# Mutational analysis of a nanobody designed against a bacterial acylphosphatase

The target was a bacterial acylphosphatase.

Target sequence: MEARAEIIVNGLVQGVGFRYFVYREAQSLGLNGFVKNLYTGEVLTVVEGDKALIEELIKKIKIGPMHASVKNCFVNWQETKNEFDDFNIR

Starting nanobody (VHH), numbered sequentially rather than by an antibody scheme: EVQLVESGGGLVQPGGSLTLSCAASGFTFSRSIMAWYRQAPGKKRELVAGIPIGGGIMYMDSVKGRFTISRDNAKNSVYLQMNSLRAEDTAVYYCARPLSLESLLVGAGHWGQGTLVTVSS

Modelled complex:
């Protein structure tokens, strides 16, 4: 089932390789979208693809890379817009 | 037209409880992020709790374990159960409909008129 999600994490999540971690995991799962740092210190991921694979990505994001400390993870599910054909760091 | 109407505010003693309610209309409630913000006199408005679609309910640290946000899609209503109230919880509480998680974090979106909660001996 095709789906779309916005995913925001806070904590020690910027400057720790978090965006590259998400990029690698999303590519491995065949998911499309982007990841970016927010000015206020969060990391935002917007992703489209198979819902079960997005759920796997969310599990990975909650863990994060070795030096990250994910305090909270917030997910907003949406109808897919089919607006991405790859996954990029922004 | 989007309408958000808060109710349930009032005067309560420290340690007490209140339930705030927000009746919503003018948008597809079941597919919307809903949130509560508060503003104490002389302070900036701050996010208290947010309930997105799909999980990961957001609470500010000082209210975690004491406040519970919930929604009833059949009644187009969002609630804030506030327990173990403290003097620092005194504020005007606002129901809001942010249009994205990013908007939730910055306090953008549609807002109600607010309901006053006063916690005092």
């Amino acid at each position: 089932m095709e789906a779309r999600a916005e995913i925001i994490v806070n904590g020690l999540v910027q400057g720790v390789g978090f965006r590259y971690f998400v990029y690698r995991e999303a590519q491995s799962l065949g998911l499309n979208g982007f990841v970016k740092n927010l000015y206020t210190g969060e990391v935002l991921t917007v992703v489209e693809g198979d819902k079960a694979l997005i759920e796997e990505l969310i599990k990975k994001i909650k863990i994060g890379p070795m030096h990250a400390s994910v305090k909270n993870c917030f997910v907003n599910w949406q109808e897919t817009k089919n607006e991405f054909d790859d996954f990029n760091i922004r | 037209e989007v309408q958000l109407v808060e109710s349930g505010g009032g005067l309560v003693q420290p340690g007490g409880s209140l339930t705030l309610s927000c009746a919503a209309s003018g948008f597809t409630f079941s597919r919307s992020i809903m949130a509560w913000y508060r503003q104490a006199p002389g302070k900036k408005r701050e996010l208290v709790a947010g309930i997105p679609i799909g999980g990961g309910i957001m609470y500010m640290d000082s209210v975690k374990g004491r406040f519970t946000i919930s929604r009833d899609n059949a009644k187009n209503s969002v609630y804030l159960q506030m327990n173990s109230l403290r003097a620092e919880d005194t504020a005007v509480y606002y129901c809001a409909r942010p249009l994205s998680l990013e908007s939730l974090l910055v306090g953008a979106g549609h807002w109600g008129q607010g309901t006053l909660v006063t916690v005092s001996s």

All structures and binding outcomes described here were computed predictions, and none was measured experimentally.

## Round 1: Pro52Ala

Pro52, in the binder's CDR2, lightly touched target residues Val75 and Asn76. Predicted binding deteriorated after Pro52Ala, and the starting design remained the reference, the best design so far. The variant could not be placed reliably on the target. Proline restricts its own backbone, so alanine may have left the loop less well organized.

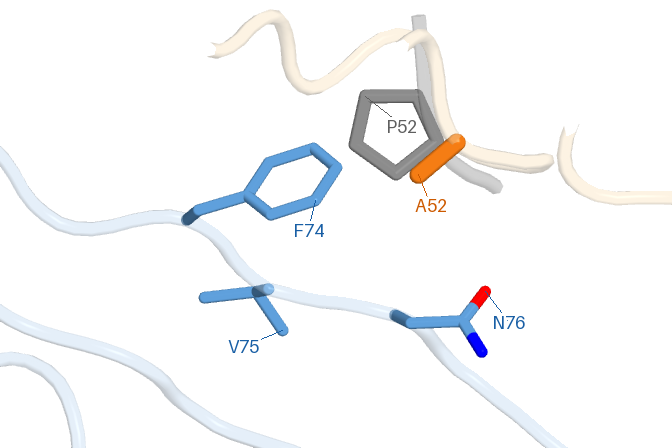
Pro52Ala beside target Phe74, Val75 and Asn76, with the old side chain in gray, the new one in orange and target residues in blue. Here and below, any dashes link polar atoms that lie close in one sampled model; the discussion ignores those that don't recur across predictions.

## Round 2: Ile57Thr

Ile57 in CDR2 made marginal contact with target Phe74. Ile57Thr was predicted to give a worse binder and was dropped. The variant's binding geometry was uncertain. Threonine keeps the branching of isoleucine but is smaller and more polar, although so slight an original contact offered little explanation for the loss.

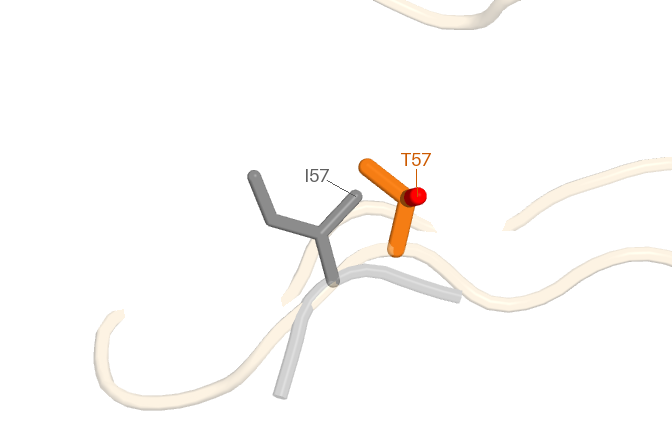
Ile57Thr, with no target residue near enough to be drawn.

## Round 3: Gly54Leu

Gly54 in CDR2 grazed target Val75 and Trp77. With Gly54Leu, the modelled binder appeared to bind less tightly, so the reference stood. No dependable arrangement of the complex emerged. A branched, hydrophobic side chain may have been hard to accommodate where the loop approached this target strand.

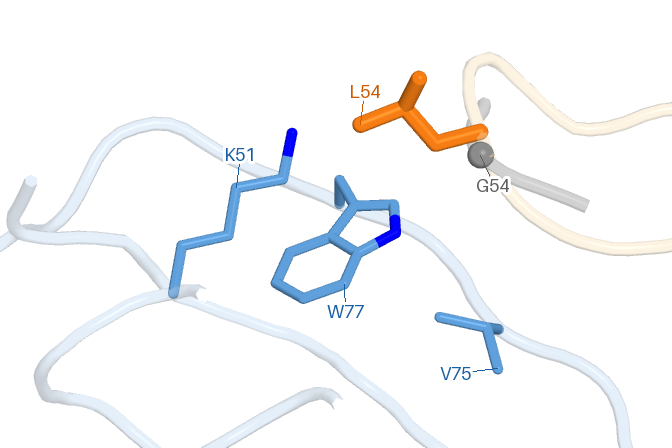
Gly54Leu, overlaid on the earlier design's pose, with target Lys51, Val75 and Trp77.

## Round 4: Ser100Gly

Ser100 in CDR3 lay just within reach of target Glu6. In the Ser100Gly variant, predicted recognition of the target was poorer, and serine was retained. The new contacts could not be assigned with confidence. Glycine may have loosened the backbone next to binder Leu101, which both packed against the target and hydrogen-bonded to it.

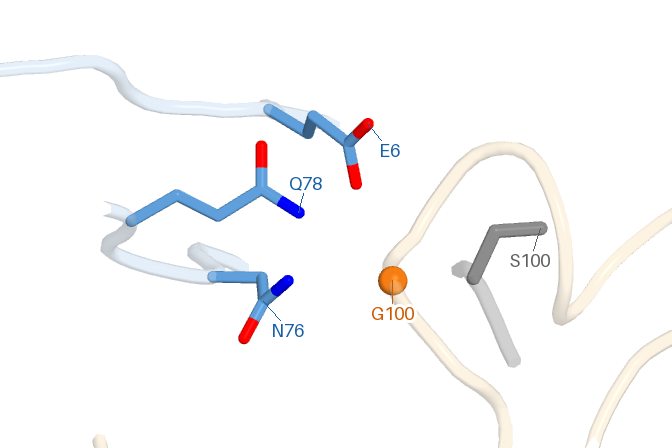
Ser100Gly with target Glu6, Asn76 and Gln78.

## Round 5: Leu105Arg

Leu105 in CDR3 rested against target Ile8 and Glu42. Leu105Arg was computed to make the nanobody bind worse and was not kept. The prediction did not settle on a binding mode. Arginine could in principle pair with Glu42, but the cost of placing a charge against the hydrophobic Ile8 may have outweighed any such benefit.

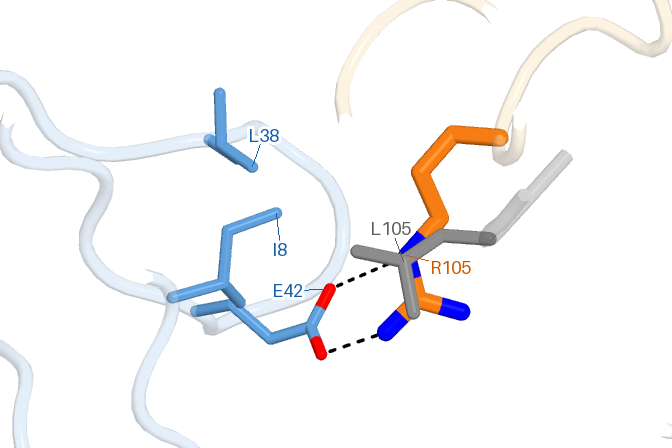
Leu105Arg with target Ile8, Leu38 and Glu42.

## Round 6: Pro52Phe/Ile57Ala/Val106Tyr

In CDR2, Pro52 brushed target Val75 and Asn76, and Ile57 brushed Phe74, while Val106 in CDR3 had no consistent target contact. Predicted binding declined after Pro52Phe/Ile57Ala/Val106Tyr, and the set was discarded. Without a trustworthy model of the complex, the effects of adding aromatic bulk and shortening residue 57 could not be separated.

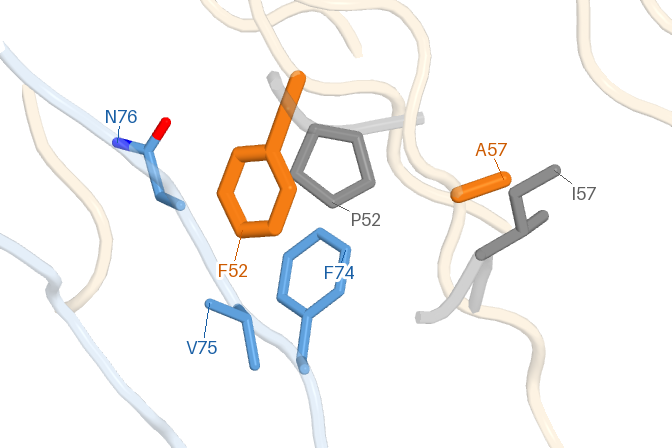
Pro52Phe/Ile57Ala with target Phe74, Val75 and Asn76.

## Round 7: Pro52Gln/Gly54Phe/Glu102Met

Binder Pro52 and Gly54 skimmed the target strand from Val75 to Trp77, and Glu102 in CDR3 packed against target Leu38. The prediction for Pro52Gln/Gly54Phe/Glu102Met was a weaker binder, leaving the reference unchanged. Its position on the target was unresolved. Either a reshaped CDR2 or the loss of the negative charge at position 102 could have contributed.

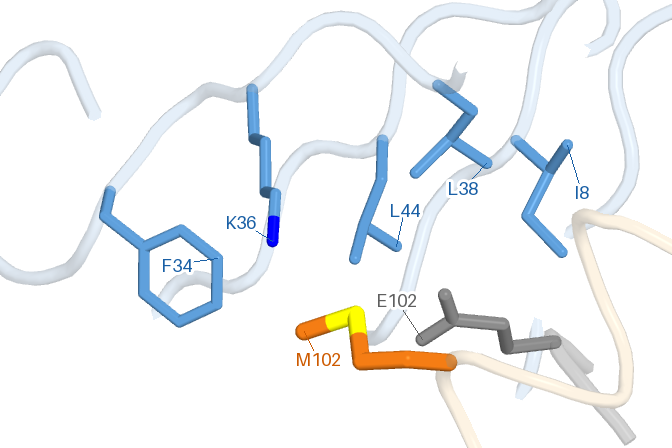
Glu102Met with target Ile8, Phe34, Lys36, Leu38 and Leu44.

## Round 8: Pro52Ala/Ser100Thr

Binder Pro52 made glancing contact with target Val75 and Asn76, as did binder Ser100 with target Glu6. With Pro52Ala/Ser100Thr, the nanobody was expected to bind less tightly, and neither mutation was kept. No reliable contacts were obtained. Pro52Ala had already been unfavorable alone, so the result said little about threonine at position 100.

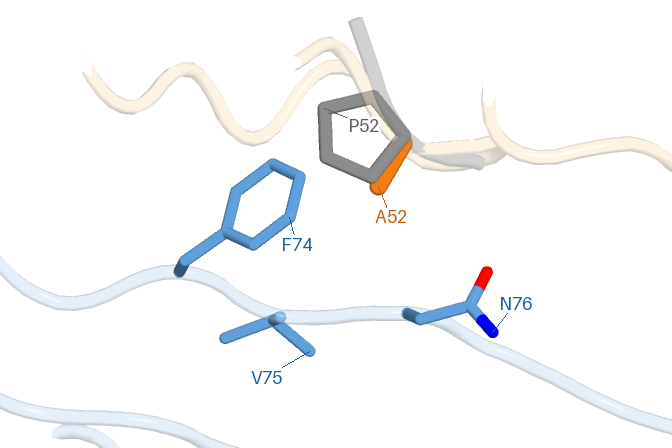
The Pro52Ala mutation of this pair, with target Phe74, Val75 and Asn76.

## Round 9: Pro52Met/Gly54Val/Gly55Tyr

Gly55 in CDR2 formed a backbone-to-backbone hydrogen bond with target Val75, and binder Pro52 and Gly54 lightly touched the same strand. Computed recognition was poorer in the Pro52Met/Gly54Val/Gly55Tyr variant, which was set aside. Its placement was uncertain. Proline and glycine often support tight turns, so replacing them together may have distorted the loop.

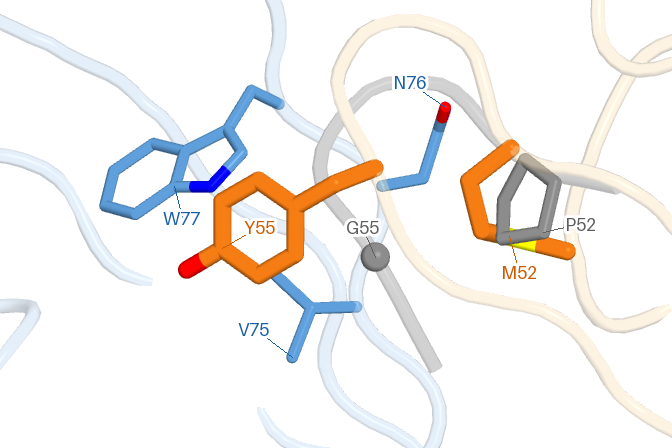
Pro52Met/Gly55Tyr, overlaid on the earlier design's pose, with target Val75, Asn76 and Trp77.

## Round 10: Pro52Val/Gly55Val/Met58Arg

In CDR2, Met58 lay against target Phe74, Gly55 hydrogen-bonded to the Val75 backbone, and Pro52 grazed Val75 and Asn76. Pro52Val/Gly55Val/Met58Arg was predicted to worsen binding, and the starting design remained the reference. The complex was poorly defined. Branched valines in the turn and a charge replacing methionine beside Phe74 were both plausible causes, but neither was isolated.

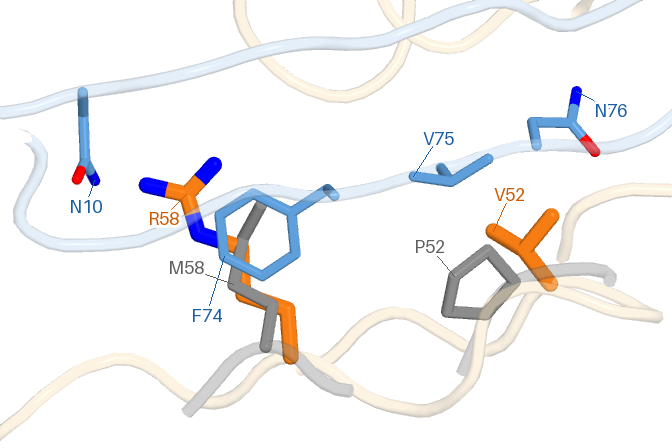
Pro52Val/Met58Arg with target Asn10, Phe74, Val75 and Asn76.

## Round 11: Leu101Phe

Leu101 in CDR3 sat among target Glu6, Ile8, Phe74 and Asn76 and made a backbone hydrogen bond to Glu6. Modelled binding deteriorated after Leu101Phe, so leucine was retained. The variant had no well-supported position on the target. Because both residues are hydrophobic, the likely problem was shape, with a larger, rigid ring fitting poorly across these strands.

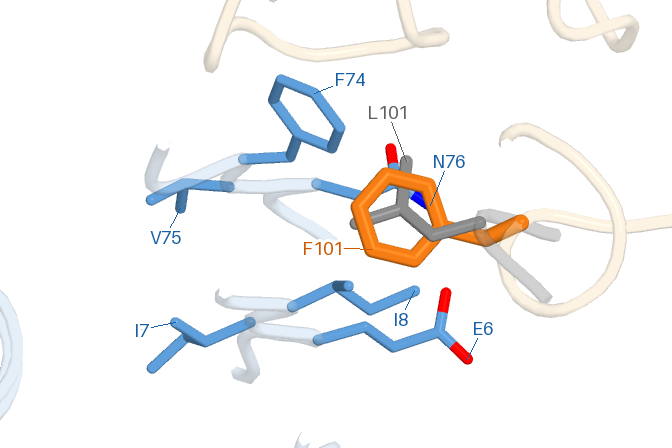
Leu101Phe with target Glu6, Ile7, Ile8, Phe74, Val75 and Asn76.

## Round 12: Gly54Glu/Ile57Thr/Leu105Met

Binder Gly54 made faint contact with target Val75 and Trp77, as did Ile57 with Phe74, while binder Leu105 packed against Ile8 and Glu42. Gly54Glu/Ile57Thr/Leu105Met was predicted to give a better binder and became the reference.

Glu54 lay against target Trp77 and formed a backbone-to-backbone hydrogen bond with it. Met105 kept the contacts of leucine and also reached target Leu38, whereas Thr57 made no persistent contact. Elsewhere in the binder, Ile53 gained packing with target Asn76 and Val106 with Tyr39, while Gly55 lost its hydrogen bond to Val75 and Leu101 its packing with Phe74. The new contacts with Trp77 and Leu38 may have outweighed these losses, but this round could not credit any single mutation.

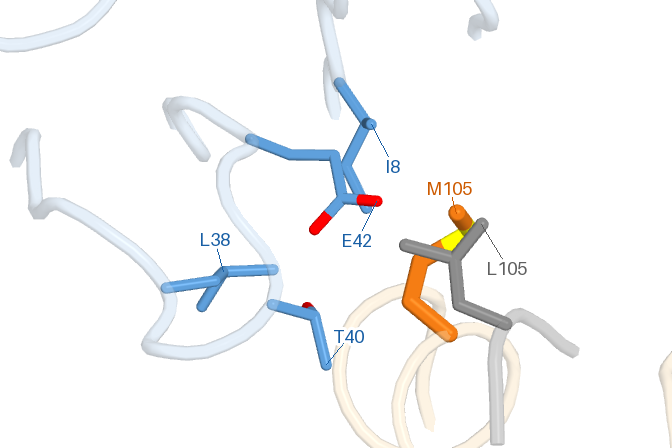
Leu105Met with target Ile8, Leu38, Thr40 and Glu42.

## Round 13: Val106Leu

In the new reference, Val106 in CDR3 leaned against target Tyr39. With Val106Leu, the modelled binder appeared to bind more tightly, and the mutation was carried forward. Leu106 touched the same tyrosine, so no new partner explained the gain. Its longer side chain may have fitted the aromatic ring better.

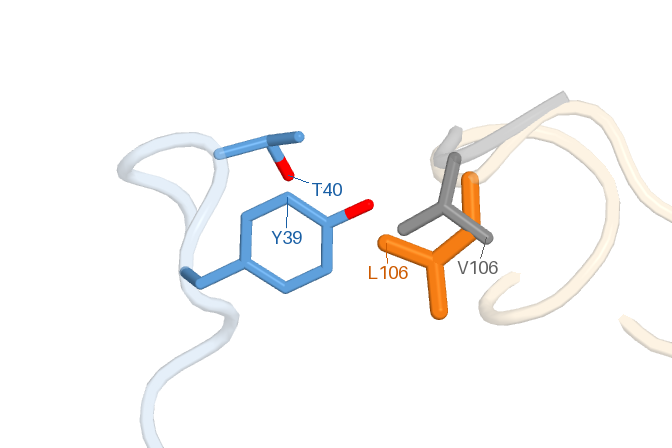
Val106Leu with target Tyr39 and Thr40.

## Round 14: Pro52Ala/Leu106Val

Binder Pro52 now packed against target Asn76, and binder Leu106 against Tyr39. In the Pro52Ala/Leu106Val variant, predicted recognition was poorer, and the reference was kept.

Ala52 contacted target Phe74 and Asn76, and Val106 still met Tyr39. Binder Leu101 and Leu104 gained packing with Phe74, and framework Lys64 gained a hydrogen bond to target Asn72. However, binder Ile53 lost its packing with Asn76, and Glu54 its backbone hydrogen bond with Trp77. The added contacts may not have compensated for this disturbance of CDR2, although reversing the favorable Val106Leu mutation could also have accounted for the result.

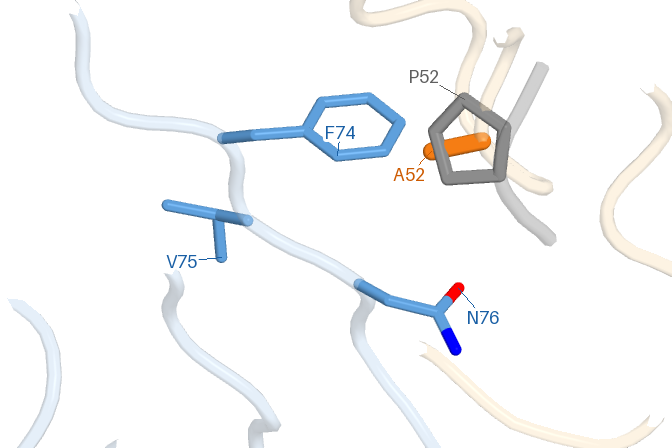
Pro52Ala with target Phe74, Val75 and Asn76.

## Round 15: Met105Leu

Met105 in CDR3 spanned target Ile8, Leu38 and Glu42. Met105Leu, which restored the starting residue, was computed to make the nanobody bind far worse, and methionine stayed. Leucine preserved the contacts with Ile8 and Glu42 but no longer reached Leu38. This reversion isolated one mutation from round 12 and suggested that the length and flexibility of unbranched methionine suited this patch. Arginine, also long, had been unfavorable in the starting design, which pointed to a need for nonpolar character as well.

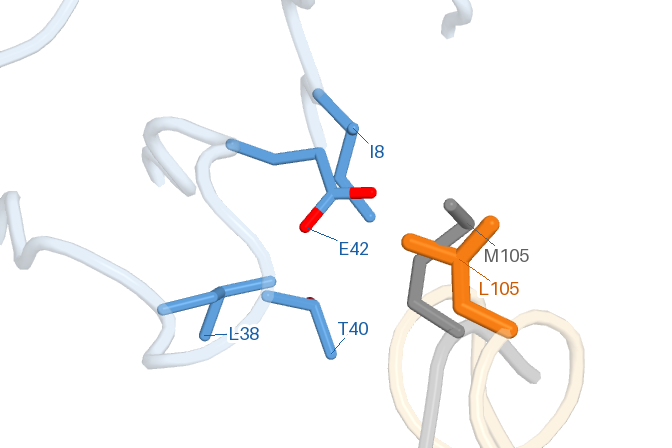
Met105Leu with target Ile8, Leu38, Thr40 and Glu42.

## Round 16: Pro98Leu/Ser103Glu

Neither Pro98 nor Ser103, both in CDR3, had a stable contact with the target. Predicted binding improved after Pro98Leu/Ser103Glu, and this variant became the reference. The new residues also lacked stable contacts, but framework Lys64 gained a hydrogen bond to target Asn72. That bond had also appeared in the unfavorable round 14 variant, so the contacts did not fully explain the gain. An indirect effect of either mutation on CDR3 shape was possible.

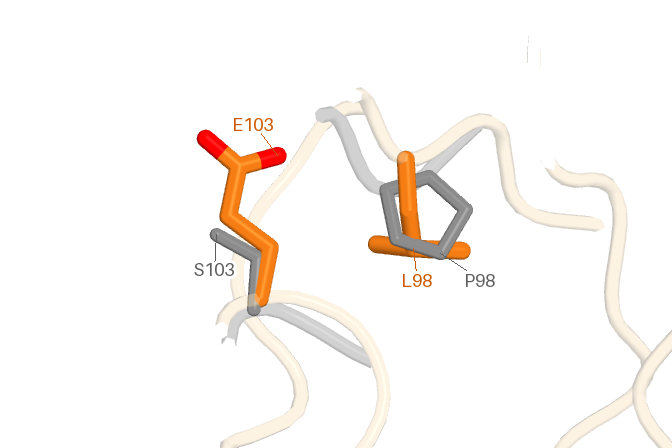
Pro98Leu/Ser103Glu, with no target residue near enough to be drawn.

## Round 17: Gly56Ala

Gly56 in CDR2 just touched target Val75. Gly56Ala was predicted to give a worse binder and was not adopted. Ala56 had no consistent target contact. Glycine allows backbone angles that are costly for other residues, so even an added methyl group may have strained the turn.

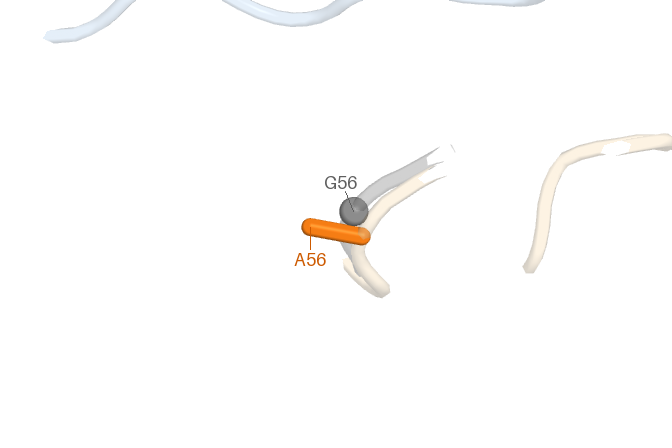
Gly56Ala, with no target residue close enough to show.

## Final design and target preferences

The best design was the round 16 variant, which carried Gly54Glu/Ile57Thr/Pro98Leu/Ser103Glu/Leu105Met/Val106Leu. It was predicted to bind far better than the starting nanobody, although its interface was modelled with only moderate confidence.

Final sequence: EVQLVESGGGLVQPGGSLTLSCAASGFTFSRSIMAWYRQAPGKKRELVAGIPIEGGTMYMDSVKGRFTISRDNAKNSVYLQMNSLRAEDTAVYYCARLLSLEELMLGAGHWGQGTLVTVSS

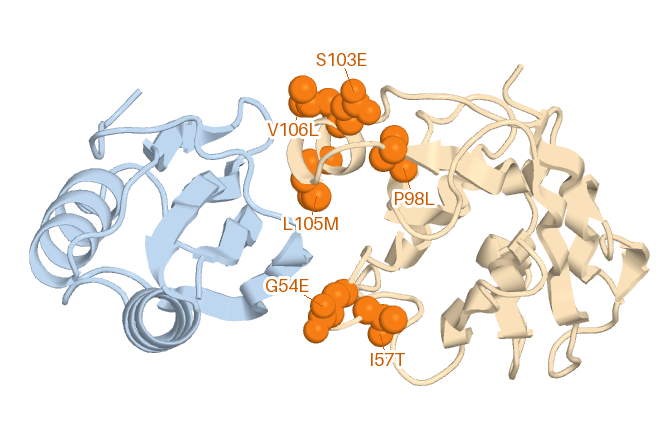
The whole final complex, with the target in pale blue, the binder in pale orange and the side chains that differ from the start as orange spheres.

The predictions favored a binder that covered the target's strands with closely fitted nonpolar side chains and backbone hydrogen bonds. In CDR3, the clearest preference was for a long, flexible, uncharged methionine at position 105, spanning target Ile8, Leu38 and Glu42. Leucine was preferred to phenylalanine at position 101, against target Glu6, Ile8 and Asn76. Leucine was also preferred to valine at position 106, although its packing with target Tyr39 was not among the final contacts.

In CDR2, Pro52 and Ile53 gathered around target Asn76 together with Ile33 of CDR1, while Glu54 paired with the Trp77 backbone and Met58 covered Phe74. Polar contacts completed the interface. Binder Glu102 formed a salt bridge with target Lys36 while resting against Leu38 and Leu44, framework Asp61 formed another with target Lys71, and framework Lys64 hydrogen-bonded to target Asn72. Of these binder residues, only Pro52 was compared with an alternative in a single mutation.

The predictions argued against arginine or leucine at position 105, an aromatic ring at 101 and glycine at 100. They also favored keeping Pro52, Gly55 and Gly56 and avoiding hydrophobic side chains at position 54, though much of that evidence came from combined mutations.